# Mutations in a minibinder against acyl carrier protein

The binder covers a largely helical surface of *Synechococcus* acyl carrier protein, where exposed hydrophobic side chains lie among acidic ones. The binder has 75 residues and meets this surface with helices 1 and 3. All structures and outcomes here are model predictions, with no binding measurements behind them.

Target: MSQEILEKVRSIVAEQLSVDAAEVKPESNFQNDLGADSLDTVELVMALEEAFDIEIPDEAAEGIATVGDAVSYIQEKKG

Starting binder: VKKTSKKFKDVRKLLIEYRKFEKDNASDDDVEEIEKKLSNLVSSMKKEIGDNDDDAEEIDFVYDKLLERIRKRRS

A model of the two together, with the target as the first chain:
Amino acid sequence: MSQEILEKVRSIVAEQLSVDAAEVKPESNFQNDLGADSLDTVELVMALEEAFDIEIPDEAAEGIATVGDAVSYIQEKKG
Amino acid sequence: VKKTSKKFKDVRKLLIEYRKFEKDNASDDDVEEIEKKLSNLVSSMKKEIGDNDDDAEEIDFVYDKLLERIRKRRS
């Protein structure tokens, strides 16, 4: 379950931020490690919403700083 | 307490308008129209933000990034 979500999130992050999937780890910080700006962050959240057919409220999106945070949120919503 | 959340919502709104333009494969003549539409949205958002310029700077940053994308597709 979390492995499937992690791999899907990794692929989306790599595509959206134009980074190698190998750089995308659960502990990777979108802004500090992957170079995301404010637009990148919003685009990423929207891409995750579409990919997983969920809604990520703005408050929840603020709490998503790392790849692992995104995976954890998605697991909670899909559970 | 939720000002950051409002900023995220405003950025999302700008991005949605941009994506409508991208989907339509608008002509080069339509580029000025989308730029004006985005500019109008930014002005409206700054009015709602009021006295807090921190969020206005973020909105301007996003607006500039979207303009770069529009101009890049045109050329």

Each variant is made from, and compared with, the incumbent, the best design so far. Mutations are always in the binder.

## Arg12→His, Ile16→Asp, Arg69→Met

In helix 1, Arg12 forms salt bridges with target Glu49 and Asp58, hydrogen-bonds to the Ile56 backbone and lies against Val42; Ile16 grazes target Met46. Arg69, in helix 3, pairs with target Glu43. The predicted effect on binding is a large reduction. The model cannot place the variant reliably, plausibly because two positive charges are lost and a negative one is added opposite an acidic surface.

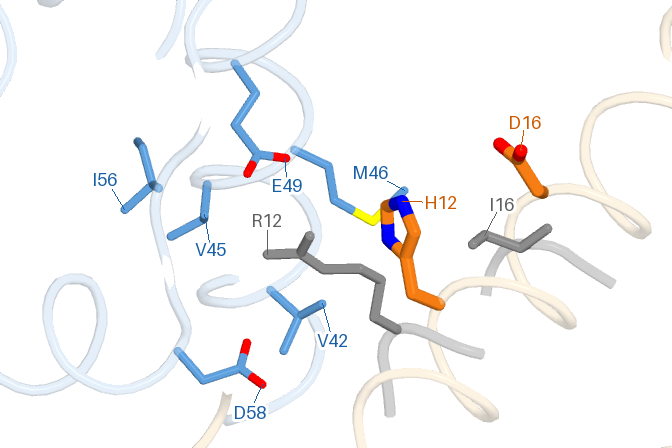
Arg12→His and Ile16→Asp on the incumbent's pose near target Met46, Glu49 and Asp58, with old side chains gray, new ones orange and target residues blue. Only one of the repeated predictions is pictured each time, with dashes for its possible hydrogen bonds; a bond that most other predictions lack is treated as absent in the text.

## Lys2→Arg, Val62→Ser

Lys2 has no lasting target contact, while Val62 in helix 3 rests on target Leu39. Predicted binding becomes much weaker. No dependable pose emerges. The likelier cause is Ser62, a polar replacement for leucine's hydrophobic partner.

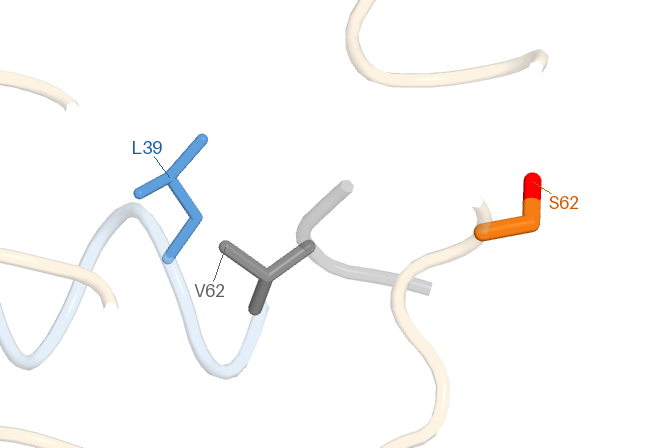
Val62→Ser on the incumbent's pose, beside target Leu39.

## Arg12→Lys, Arg19→His

Arg12 bridges target Glu49 and Asp58, and Arg19, further along helix 1, lies against target Met46. Computed affinity turns out about unchanged, and the incumbent stays. Lys12 touches target Val42 and Met46 and keeps the Glu49 salt bridge, but loses Asp58 and the backbone hydrogen bond. His19 only brushes target Glu43 and Met46. Retaining the charge at position 12 may suffice here.

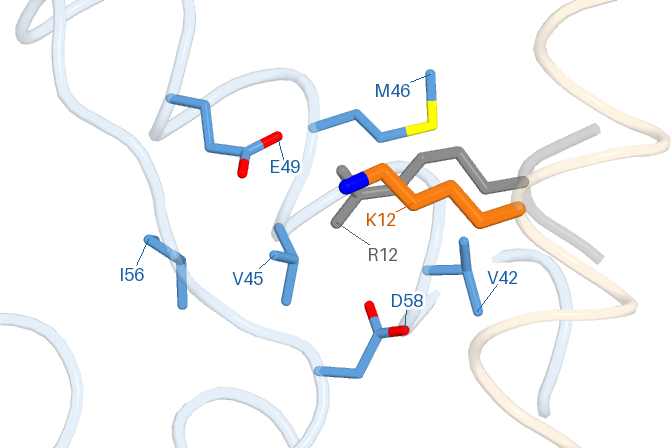
Arg12→Lys among target Val42, Met46, Glu49, Ile56 and Asp58.

## Val1→Ser, Phe21→Trp

Neither the N-terminal Val1 nor Phe21 in helix 1 steadily touches the target. Per the model, the pair probably enhances recognition, and both mutations are carried forward. Ser1 makes a backbone hydrogen bond to target Glu62, while Trp21 stays off the interface. The new bond may help, although neither mutation is tested alone.

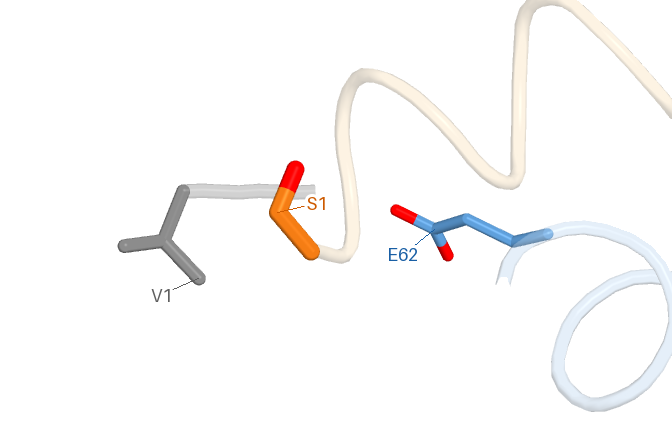
Val1→Ser near target Glu62, with the previous binder laid onto the new pose.

## Val62→Leu, Lys65→Gln, Arg69→Gln

Along helix 3, Val62 contacts target Leu39, Lys65 now only skims target Asp37 and Leu39, and Arg69 pairs with target Glu43. With these mutations, predicted affinity falls sharply. The binding mode becomes uncertain. Loss of two positive charges, crowding by Leu62, or both could be responsible.

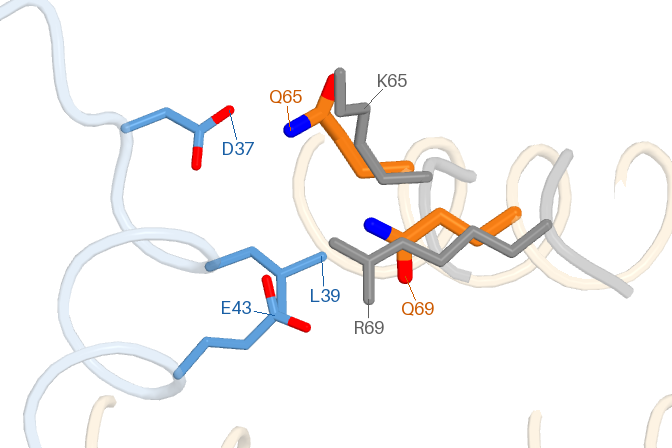
Arg69→Gln and Lys65→Gln on the incumbent's pose, near target Asp37, Leu39 and Glu43.

## Lys9→Leu, Leu15→Arg, Ile16→Thr

In helix 1, Lys9 lies against target Asp58, Leu15 covers target Leu39, Val42, Glu43 and Met46, and Ile16 grazes Met46. The modelled effect on binding is a large reduction. No convincing complex results, perhaps because Arg15 forces a long, charged side chain into a mostly hydrophobic patch.

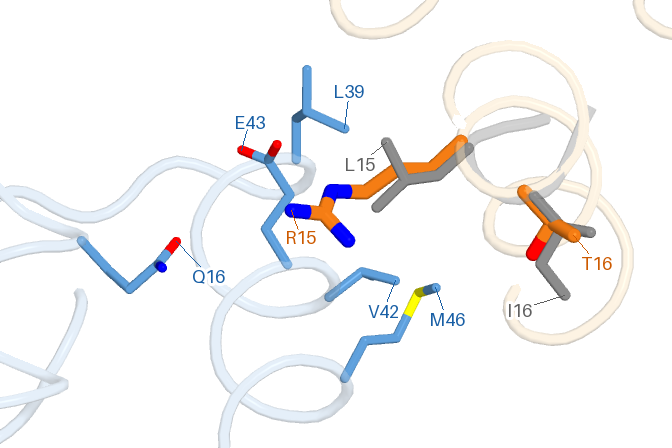
Leu15→Arg and Ile16→Thr on the incumbent's pose, facing target Leu39, Val42, Glu43 and Met46.

## Thr4→Gly, Leu15→Ala

Thr4, early in helix 1, touches and hydrogen-bonds to target Glu62; Leu15 spans the patch from target Leu39 to Met46. Binding is predicted to get stronger, and both mutations join the incumbent. Gly4 hardly reaches target Glu62, which gains a hydrogen bond from Ser1, and Ala15 retains only target Met46. Smaller side chains may let the helix settle better, but the contacts do not clearly explain the gain.

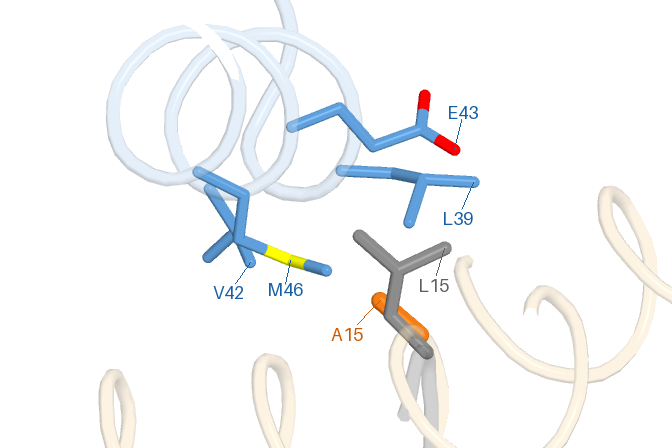
Leu15→Ala opposite target Leu39, Val42, Glu43 and Met46.

## Ser5→Ala, Lys23→Arg, Lys36→Arg

Ser5 sits against target Asp58 and Glu59, whereas Lys23 (helix 1) and Lys36 (helix 2) lack stable target contacts. Predicted affinity turns out higher, and all three mutations are kept. Arg23 forms a salt bridge with target Glu50, Ala5 keeps Glu59, and Arg36 makes no steady contact. Target Glu62 gains contact with Phe8 but loses the added Ser1 hydrogen bond. The new ion pair and alanine's preference for helices may both contribute.

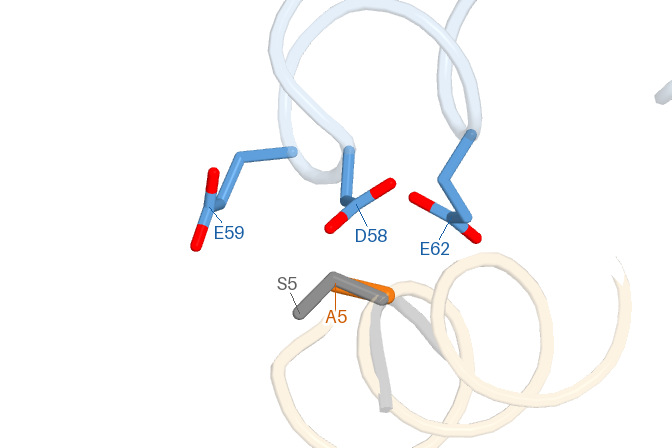
Ser5→Ala beside target Asp58, Glu59 and Glu62.

## Arg19→Gln, Ser27→Lys, Glu57→Arg

Arg19 now pairs with target Glu50 as well as touching Met46; Ser27 (a loop) and Glu57 (helix 3) lie off the interface. Per the model, recognition probably remains intact, and the incumbent stands. Gln19 only skims target Glu43 and Met46, Arg23 also loses Glu50, and Phe8 loses Glu62. Those salt bridges may be dispensable, or the higher net positive charge may compensate.

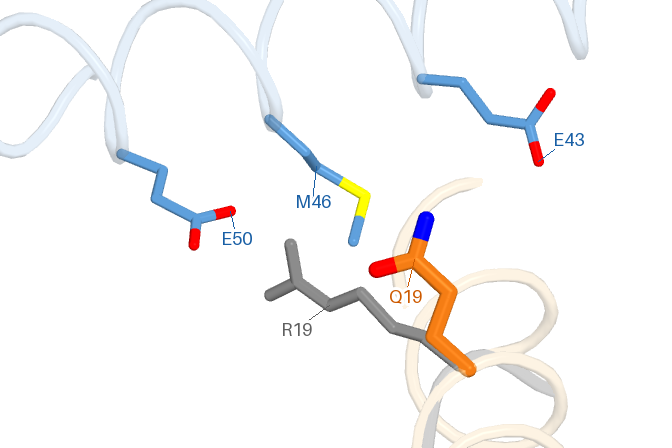
Arg19→Gln near target Glu43, Met46 and Glu50.

## Lys9→Gly, Met45→Ala, Lys72→Ala

Lys9 rests on target Asp58, while Met45 (helix 2) and Lys72 (helix 3) have no persistent target partner. Predicted affinity holds with these mutations, which are not kept. Gly9 scarcely reaches target Asp58, and Phe8 loses target Glu62, suggesting that neither contact is essential.

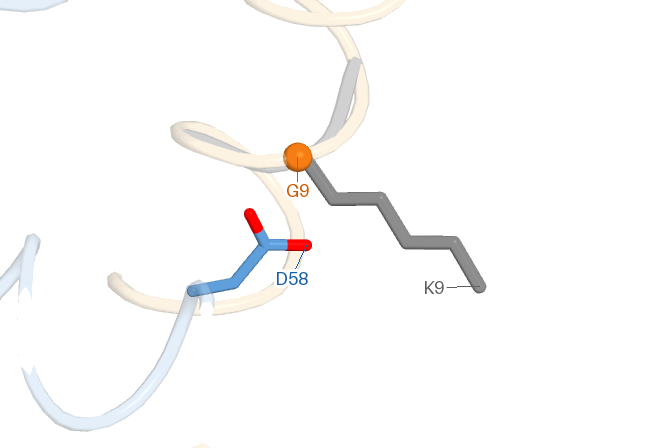
Lys9→Gly beside target Asp58.

## Val11→Met, Lys47→Arg

Val11 in helix 1 contacts target Leu39 and Val42; Lys47 in helix 2 is off the interface. The computed effect on binding is neutral, leaving the incumbent in place. Met11 keeps only target Val42, Ala15 loses target Met46, and Val62 gains target Ser38. The hydrophobic contacts appear to rearrange without net benefit.

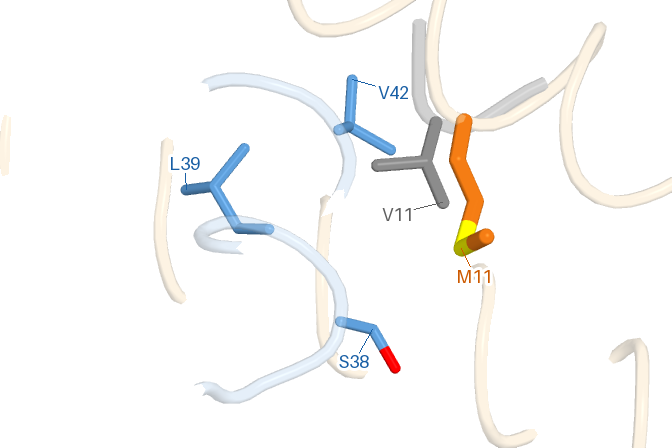
Val11→Met near target Ser38, Leu39 and Val42.

## Ala15→Asn, Ile16→Thr

Both original residues now lie against target Met46. The predicted effect is weaker binding. Asn15 touches target Leu39 and Met46, Thr16 hardly reaches Met46, and Phe8 loses target Glu62. Arg19 trades target Met46 and Glu50 for a salt bridge with Glu43. Polar side chains probably make poorer partners for the methionine.

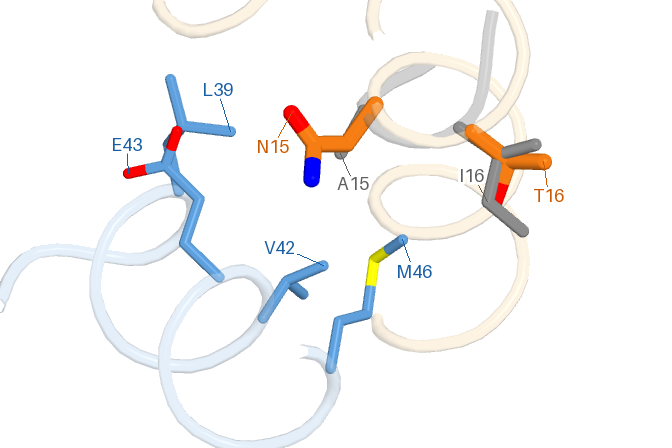
Ala15→Asn and Ile16→Thr facing target Leu39, Val42, Glu43 and Met46.

## Arg12→Lys, Lys65→Gln

Arg12 engages target Val42, Met46, Glu49, Ile56 and Asp58, and Lys65 forms a salt bridge with target Asp37. Modelled affinity turns out lower. Lys12 retains only target Val42 and Asp58, Gln65 merely brushes target Asp37 and Leu39, and the Phe8 contact with Glu62 and Ala15 contact with Met46 disappear. Since Lys12 is tolerated in an earlier background, the cost may come from Gln65 or from weakening both helices' ion pairs together.

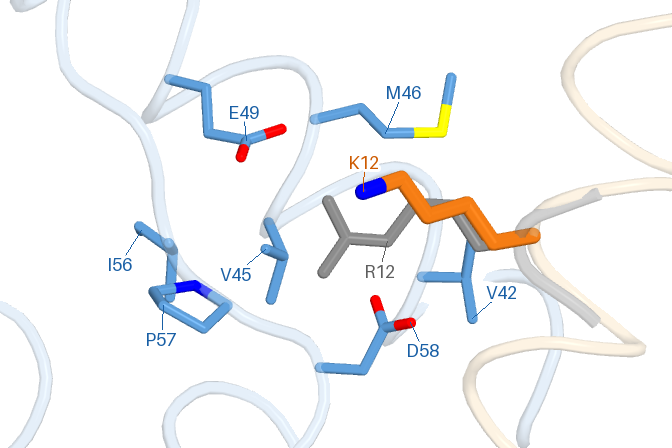
Arg12→Lys among target Val42, Met46, Glu49, Ile56 and Asp58.

## Arg23→Asn, Phe61→Tyr

Arg23 pairs with target Glu50, and Phe61 in helix 3 leans on target Asp37. Per the model, recognition is probably unaltered, so the incumbent remains. Asn23 loses the salt bridge, while Tyr61 keeps its contact and adds a hydrogen bond to target Asp37. The changes may cancel, or both may matter little.

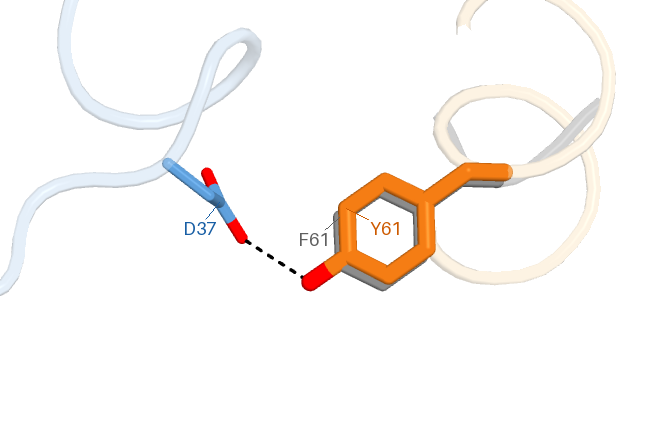
Phe61→Tyr beside target Asp37.

## Val62→Ile, Leu66→Phe, Arg69→Leu

In helix 3, Val62 and Leu66 both contact target Leu39, and Arg69 pairs with target Glu43. With these substitutions, predicted affinity drops steeply. The model finds no trustworthy placement. Bulkier residues may crowd target Leu39, and Leu69 cannot form a salt bridge.

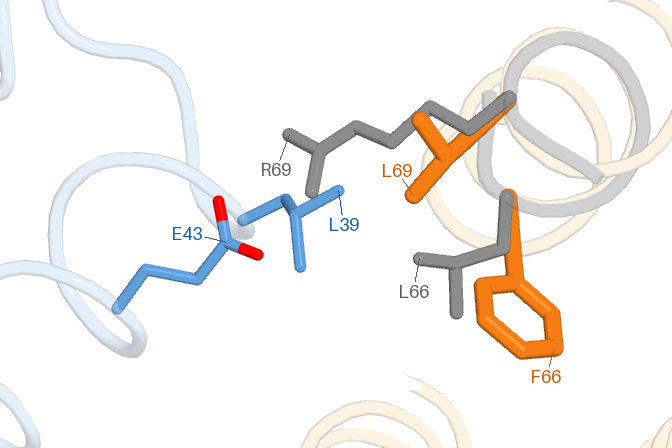
Arg69→Leu and Leu66→Phe on the incumbent's pose, near target Leu39 and Glu43.

## Ser1→His, Glu58→Gln, Leu66→Tyr

Ser1 makes a backbone hydrogen bond to target Glu62, Glu58 in helix 3 hydrogen-bonds to target Ser38, and Leu66 touches target Leu39. The predicted effect on binding is a large reduction. Gln58 preserves its contacts, and Tyr66 even adds a hydrogen bond to target Glu43. However, His1 and Phe8 lose target Glu62, and Lys65 shifts from target Asp37 to Leu39. Tyrosine's bulk may disturb helix 3, though the contacts hardly explain so large a loss.

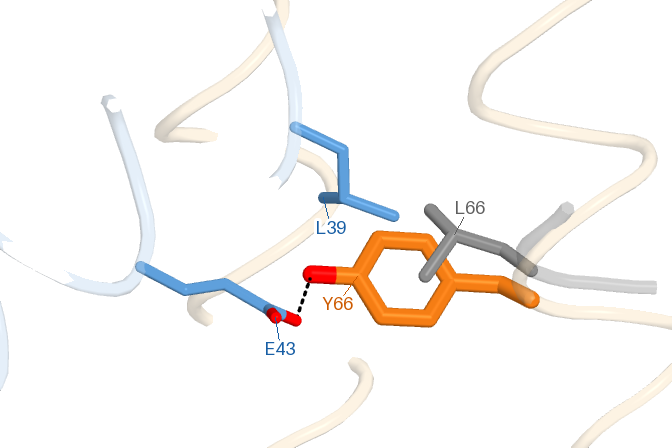
Leu66→Tyr beside target Leu39 and Glu43.

## Lys9→Glu, Arg12→Lys

Lys9 lies against target Asp58, which Arg12 bridges along with Glu49. Binding is expected to become much weaker. The variant has no well-defined pose. Given the milder outcomes with Gly9 and with Lys12 elsewhere, repulsion between Glu9 and target Asp58 is a likely contributor.

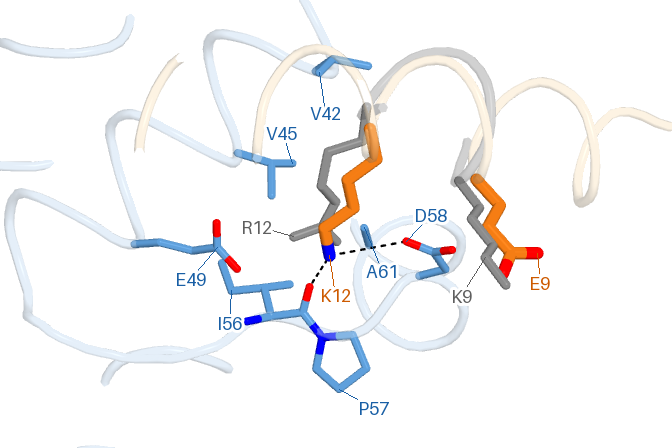
Arg12→Lys and Lys9→Glu near target Val42, Glu49, Ile56 and Asp58.

## The resulting design

The best design carries Val1→Ser, Thr4→Gly, Ser5→Ala, Leu15→Ala, Phe21→Trp, Lys23→Arg and Lys36→Arg. It is predicted to bind far better than the starting binder, with a confidently modelled interface.

Final binder: SKKGAKKFKDVRKLAIEYRKWERDNASDDDVEEIERKLSNLVSSMKKEIGDNDDDAEEIDFVYDKLLERIRKRRS

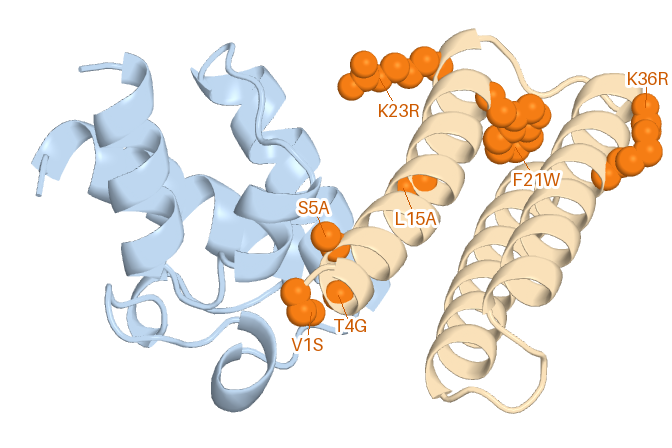
The final complex, with the target pale blue, the binder pale orange and side chains that differ from the start as orange spheres.

## What the predictions favor

The predictions favor nonpolar cover for target Leu39, Val42, Val45 and Met46. Binder helix 1 supplies Phe8, Val11, Ala15 and Ile16, with small alanine sufficient at position 15. Helix 3 supplies Val62 and Leu66, and every variant making either larger or more polar fares much worse, always alongside other mutations.

Around this patch, the model favors positive side chains: Arg12 for target Glu49 and Asp58, Lys65 for Asp37, and Arg69 for Glu43. The salt bridges from Arg19 and Arg23 to target Glu50 appear more dispensable. Near target Glu59 and Glu62, the preferred design has small residues at positions 1, 4 and 5.

The predictions argue against acidic residues at binder positions 9 and 16, polar or charged residues at 15, and loss of the positive charges at 12, 65 and 69. Because every variant combines mutations, each preference remains an inference.